Side-chain recognition between an antibody Fv and glutaredoxin-2

The target was mitochondrial glutaredoxin-2 from Hexacorallia, a member of a family of small glutathione-dependent redox proteins. The sequence used, possibly a single domain, was: MAAARAALSFVEKAIKSHNVVVFSKTTCPFCIMAKQTLSEAGIQKMQVYEIETREDGADIQEALKSLTGRSTVPNVFIKGTSIGGGSETAELYQSGRLTEMLQEQGIIK

The site comprised two helical stretches and neighboring strands and loops. The starting binder was an antibody Fv: VH: QVQLQESGPGLVKPSQTLSLTCSFSGFSLDDALYGVGWIRQPSGKGLEWLAHITSLGFTNYNPSLKSRLTISKDTSKNQVSLKITSVTAADTAVYFCARHDIVKRSLDSWGQGTLVTVSS VL: DIQMTQSTSSLSASVGDRVTITCRASQSIGIALNWYQQKPGKAVKLLIYWASKLTSGVPSRFSGSGSGTDYTLTISSLQQEDFATYFCQQTDNNPYTFGQGTKLEIK

Numbering is sequential along each chain and follows no antibody scheme. Binder residues are marked VH or VL, and unmarked residues belong to the target. One helical stretch presented Arg5, Leu8, Glu12 and Ile15, and the other Glu62, Lys65, Ser66, Leu67 and Thr68, with Phe77 on a nearby strand.

The structures and effects on binding are a prediction model's presumably reasonable guesses, and none was measured. Each variant was made from the best design so far, the incumbent, and compared with it.

VL p.Asp92Arg, in CDR-L3, was predicted to be deleterious. The aspartate had formed a salt bridge and a backbone hydrogen bond with Lys65, whereas the variant could not be placed reliably on the target. Reversing the charge probably turned attraction into repulsion. The starting design remained the incumbent.

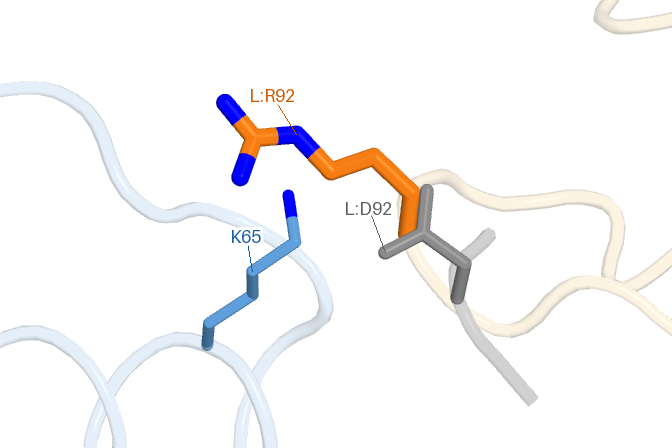
VL p.Asp92Arg is shown beside Lys65, with the old side chain gray, the new one orange and the target blue. The close-ups each come from a single predicted structure, whose polar contacts are dashed; the discussion ignores those that don't recur across predictions.

The variant carrying VH p.Phe58Leu, in CDR-H2, was predicted to bind worse. The phenyl ring had rested against Ile15, Leu67, Thr68 and Phe77, and with leucine no dependable complex emerged. Leucine is also hydrophobic, but it may lack the size and flat face to cover this largely nonpolar patch.

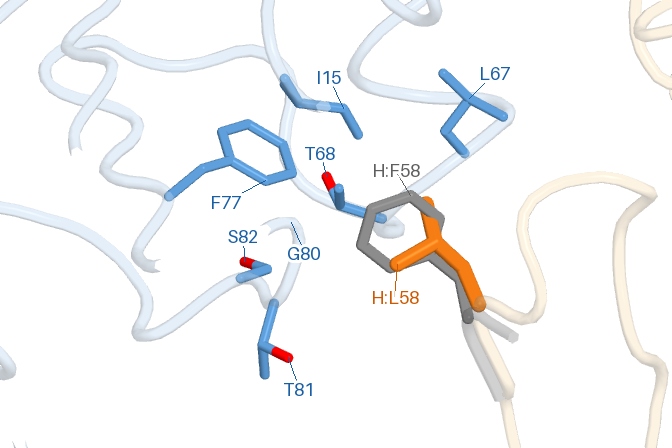
VH p.Phe58Leu is shown among Ile15, Leu67, Thr68 and Phe77.

In CDR-H1, VH p.Ala32His was computed to be unfavorable. Alanine had only grazed Leu8 and Glu12, and histidine left the binding geometry uncertain. A light contact need not imply much spare room, and the imidazole ring may have been too bulky.

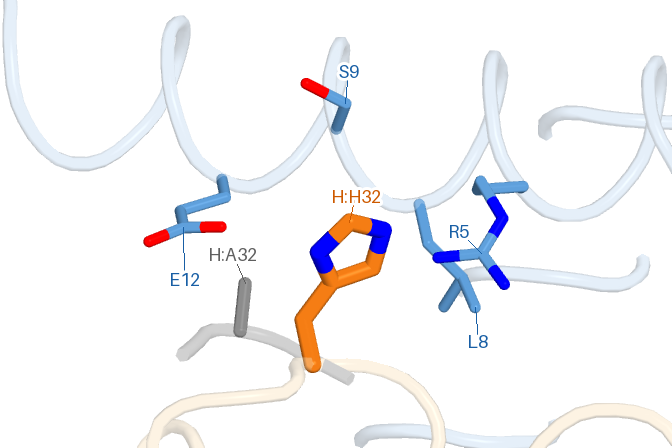
VH p.Ala32His is shown near Arg5, Leu8, Ser9 and Glu12.

VH p.Ile102Gln, in CDR-H3, was expected to hurt binding. Isoleucine had spanned the two helical stretches by touching Leu8 and Ser66, while the glutamine variant had no well-defined fit. An amide is costly to bury without hydrogen-bond partners, which could explain its poor match beside Leu8.

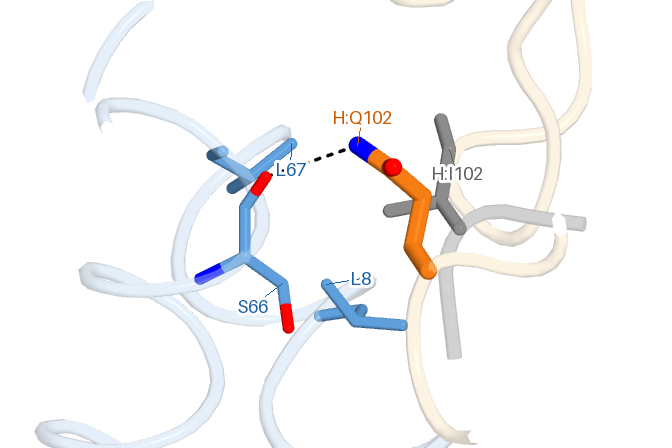
VH p.Ile102Gln is shown with Leu8, Ser66 and Leu67.

The CDR-H2 mutation VH p.Phe58Tyr was predicted to weaken binding. Tyrosine kept the ring that had met Ile15, Leu67, Thr68 and Phe77, yet the modelled complex became unreliable. Its added hydroxyl may have crowded the patch or lost water without compensation. Taken with the leucine result, this suggested a need for both shape and nonpolar character.

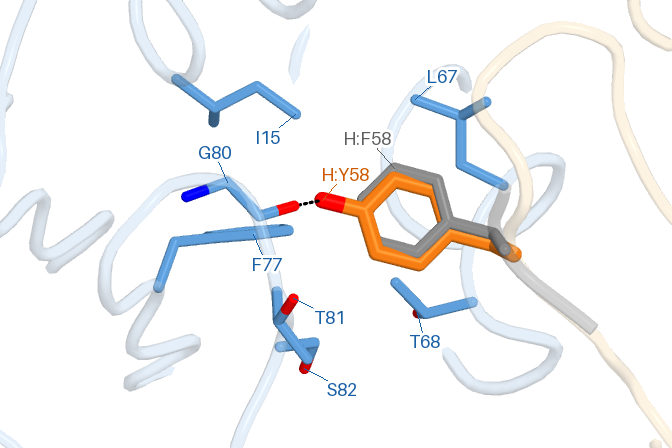
VH p.Phe58Tyr is shown among Ile15, Leu67, Thr68 and Phe77.

With VL p.Asp92Trp in CDR-L3, the Fv was predicted to bind worse. A neutral indole could not replace the salt bridge to Lys65, and no trustworthy arrangement was found. Both replacements here removed the carboxylate, making its loss the simplest explanation, although both also added bulk.

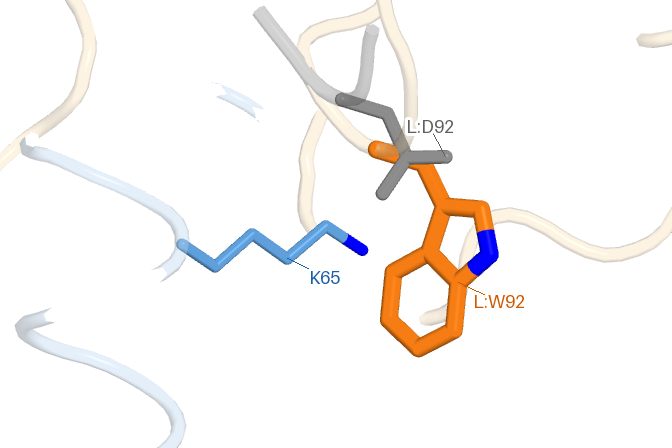
VL p.Asp92Trp is shown beside Lys65.

VH p.Val103Tyr, in CDR-H3, was computed to be unfavorable. Valine had lain against Ala4, but the contacts of tyrosine could not be assigned with confidence. Because alanine lets a partner approach the helix backbone closely, there may have been little space for a large ring.

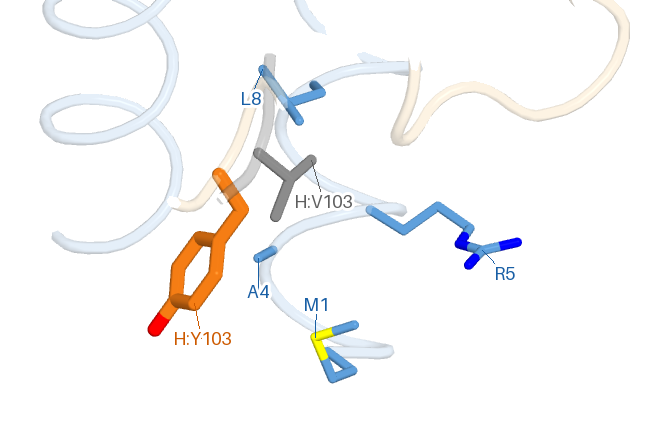
VH p.Val103Tyr is shown with Met1, Ala4, Arg5 and Leu8.

A deleterious effect was predicted for VH p.Leu33Arg in CDR-H1. Leucine had leaned on Arg5, and the mutation left the placement of the Fv in doubt. Repulsion between neighboring positive charges was a likely cause. The starting design was still the incumbent.

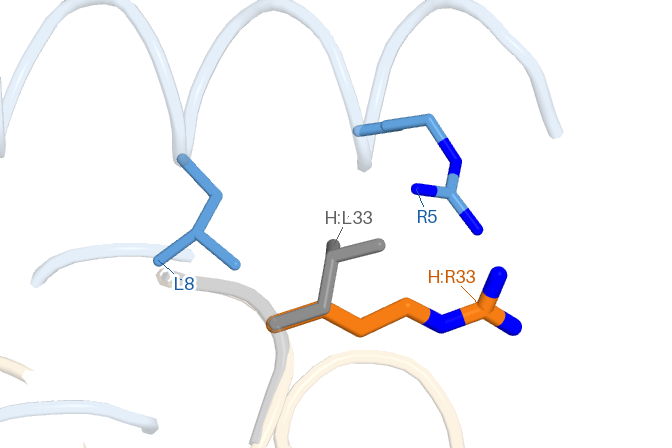
VH p.Leu33Arg is shown near Arg5 and Leu8, with the variant superimposed on the earlier design's pose.

VH p.His100Arg, in CDR-H3, was predicted to strengthen binding greatly. Histidine had made no persistent contact with the target, whereas arginine formed a hydrogen bond to the backbone of Ser66. Elsewhere, VH Thr54 met Leu67, VH Arg105 gained a hydrogen bond to the backbone of Glu62, and VL Trp50 settled against Met1. The longer side chain probably brought a donor within reach of a backbone carbonyl and helped seat the surrounding loops. This variant became the incumbent.

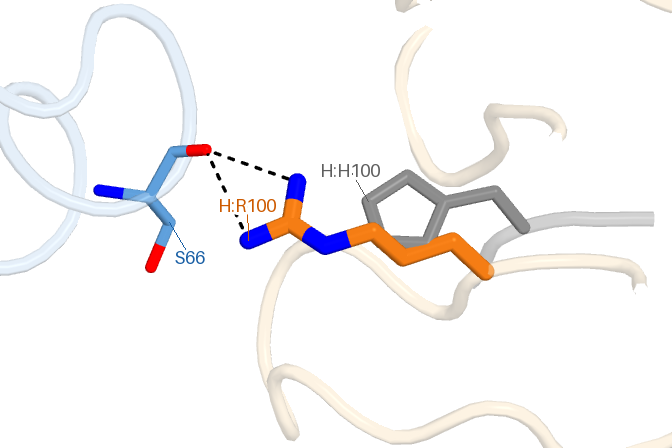
VH p.His100Arg is shown beside Ser66.

On that background, VH p.Leu33Asp in CDR-H1 was predicted to be beneficial. Aspartate preserved the packing against Arg5 and added a salt bridge to it. VH Asp101 also paired with Arg5, and VH Val103 gained contact with Arg5 and Leu8. Charge complementarity would account for the opposite outcomes of aspartate and arginine at this position. The mutation was carried forward.

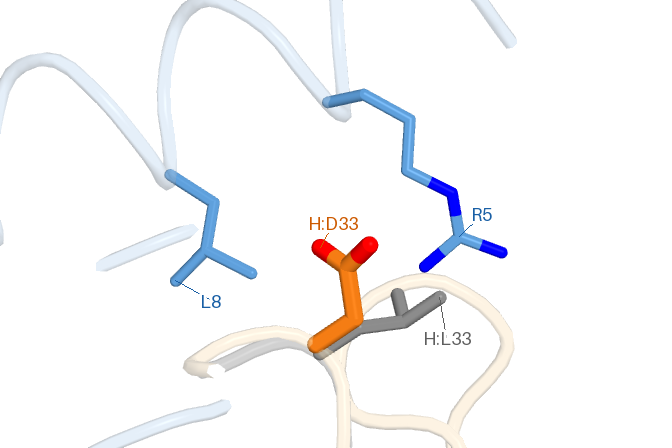
VH p.Leu33Asp is shown near Arg5 and Leu8.

The adjacent mutation VH p.Ala32Val was expected to help. In the incumbent, alanine lay against Glu12, and valine reached Leu8 as well, although VH Arg105 lost its packing against Ser66. A small branched hydrocarbon apparently filled space that had not suited histidine. This mutation joined the previous two in the incumbent.

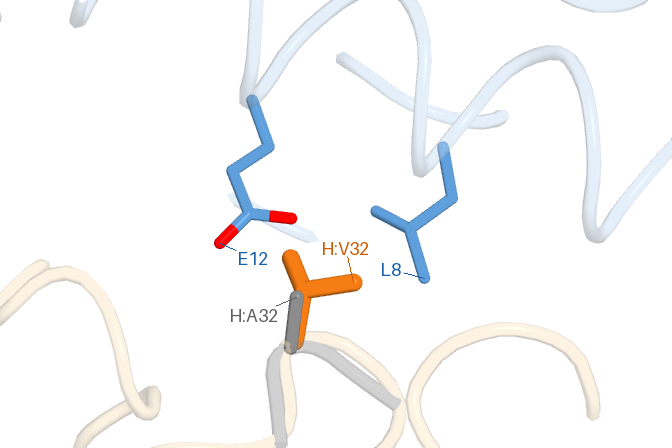
VH p.Ala32Val is shown with Leu8 and Glu12.

At the same position, VH p.Val32Tyr was computed to be strongly unfavorable. Where valine had fitted against Leu8 and Glu12, tyrosine yielded no credible complex. As with histidine, a ring probably exceeded the room available beside the helix. Valine was retained.

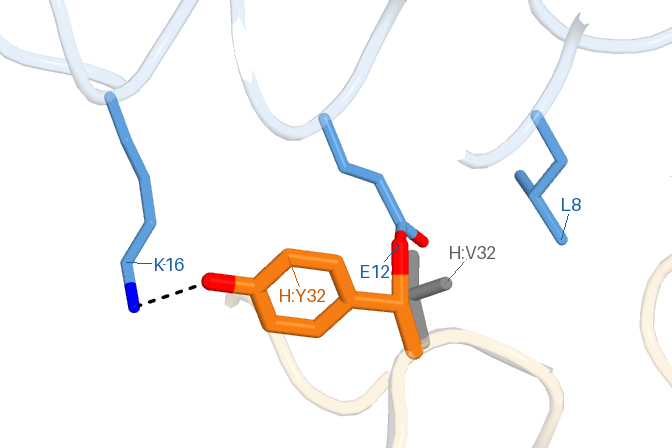
VH p.Val32Tyr is shown near Leu8, Glu12 and Lys16.

VH p.Ile102Val, in CDR-H3, was predicted to be neutral. The incumbent's isoleucine touched Leu8, Ser66 and Leu67 and made a backbone hydrogen bond with Ser66, and valine did the same. The extra carbon of isoleucine therefore seemed dispensable. The incumbent was unchanged.

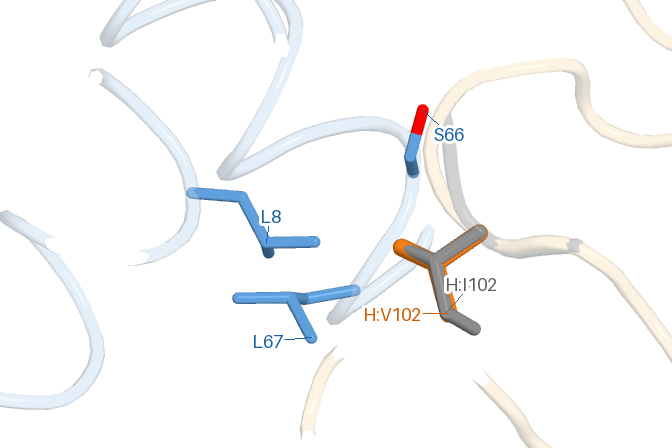
VH p.Ile102Val is shown with Leu8, Ser66 and Leu67.

The variant with VH p.Ile102Leu was predicted to bind about as well as the incumbent. Leucine kept the same packing and backbone hydrogen bond, and a new contact between VH Val103 and Met1 brought no evident advantage. Set against glutamine, these results suggested that aliphatic character mattered more here than exact branching. Isoleucine stayed.

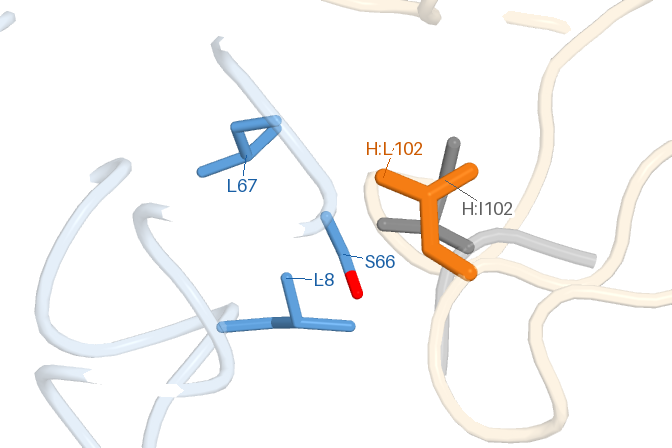
VH p.Ile102Leu is shown with Leu8, Ser66 and Leu67.

In the same loop, VH p.Asp101Trp was predicted to weaken binding. Aspartate had formed a salt bridge with Arg5, while tryptophan found no lasting partner on the target. VH Val103 lost its contact with Arg5, and VH Lys104 no longer lay near that residue. Any relief from separating those positive charges was apparently outweighed by the lost interactions, and aspartate was kept.

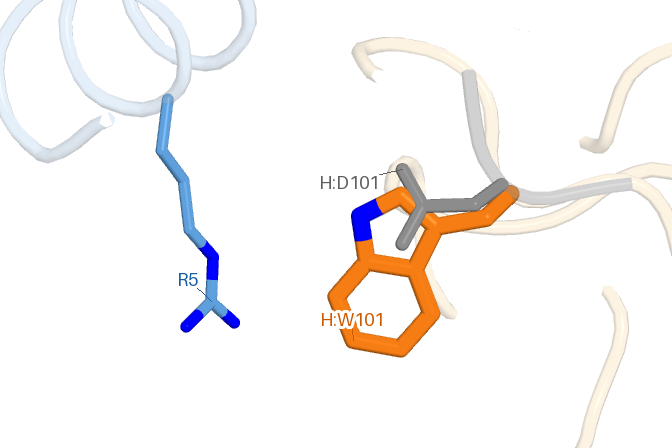
VH p.Asp101Trp is shown beside Arg5.

VH p.Arg105His, also in CDR-H3, was expected to hurt. Arginine had engaged Glu62 through a salt bridge and a hydrogen bond to its backbone, hydrogen-bonded to Ser66, and lain against Lys65 despite their like charges. Histidine sustained none of this, and VH Ile102 lost contact with Leu67. Being shorter and mostly uncharged, histidine probably could not span the same polar groups. The incumbent stood.

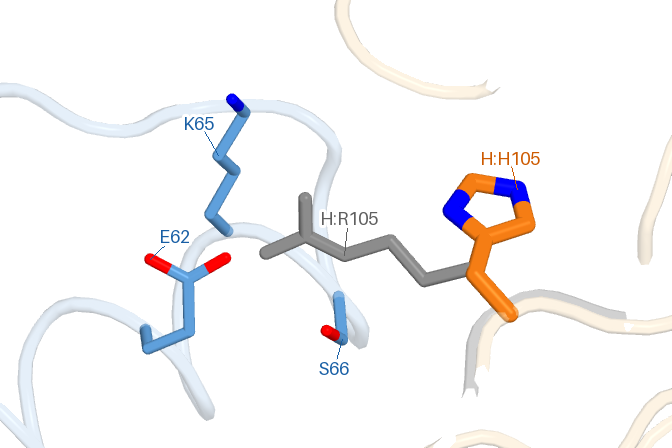
VH p.Arg105His is shown with Glu62, Lys65 and Ser66.

With VH p.Arg105Ile, the Fv was predicted to bind far worse. An isoleucine side chain could supply neither the salt bridge to Glu62 nor the hydrogen bonds of arginine, and no reliable binding mode emerged. Both substitutions implied that this polar network was worth more than any repulsion from Lys65. Arginine was retained.

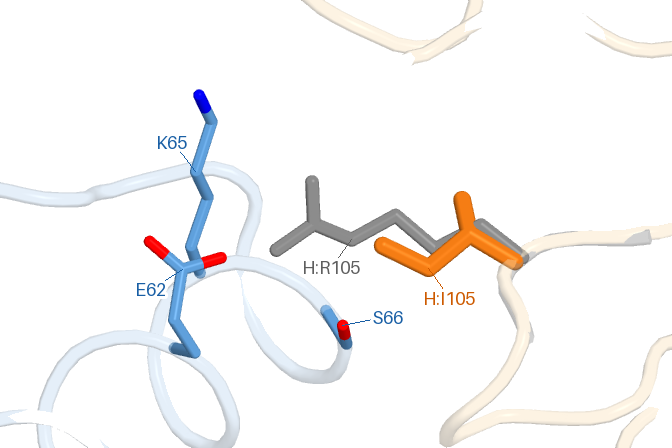
VH p.Arg105Ile is shown with Glu62, Lys65 and Ser66, with the variant superimposed on the earlier design's pose.

The best design overall combined VH p.Ala32Val, VH p.Leu33Asp and VH p.His100Arg. It was predicted to bind far better than the start, and its interface was modelled with confidence. Its sequence was: VH: QVQLQESGPGLVKPSQTLSLTCSFSGFSLDDVDYGVGWIRQPSGKGLEWLAHITSLGFTNYNPSLKSRLTISKDTSKNQVSLKITSVTAADTAVYFCARRDIVKRSLDSWGQGTLVTVSS VL: DIQMTQSTSSLSASVGDRVTITCRASQSIGIALNWYQQKPGKAVKLLIYWASKLTSGVPSRFSGSGSGTDYTLTISSLQQEDFATYFCQQTDNNPYTFGQGTKLEIK

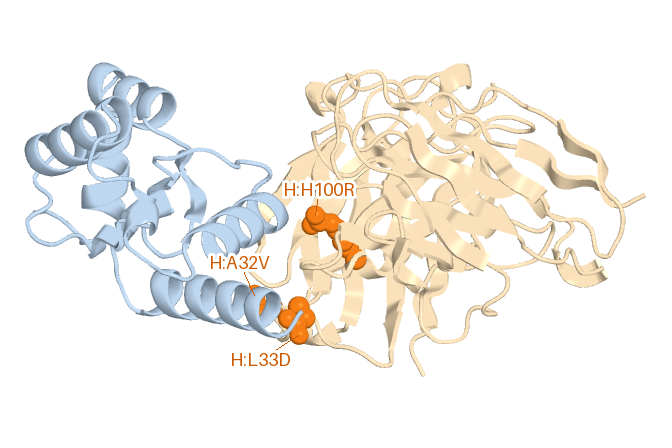
The final complex is shown with the target pale blue, the binder pale orange and the side chains that differ from the start as orange spheres.

The predictions favored a binder that answered the site's charges: aspartates at VH 33 and VH 101 for Arg5, aspartate at VL 92 for Lys65, and arginine at VH 105 for Glu62. Arginine at VH 100, reaching the backbone of Ser66, gave the largest predicted gain. For the nonpolar contacts, they favored phenylalanine at VH 58 against Ile15, Leu67 and Phe77, compact valines at VH 32 and VH 103, and isoleucine, valine or leucine at VH 102. They argued against positive charge at VH 33 or VL 92, rings at VH 32 or VH 103, an amide at VH 102, even conservative changes at VH 58, and trading a salt bridge for hydrophobic bulk.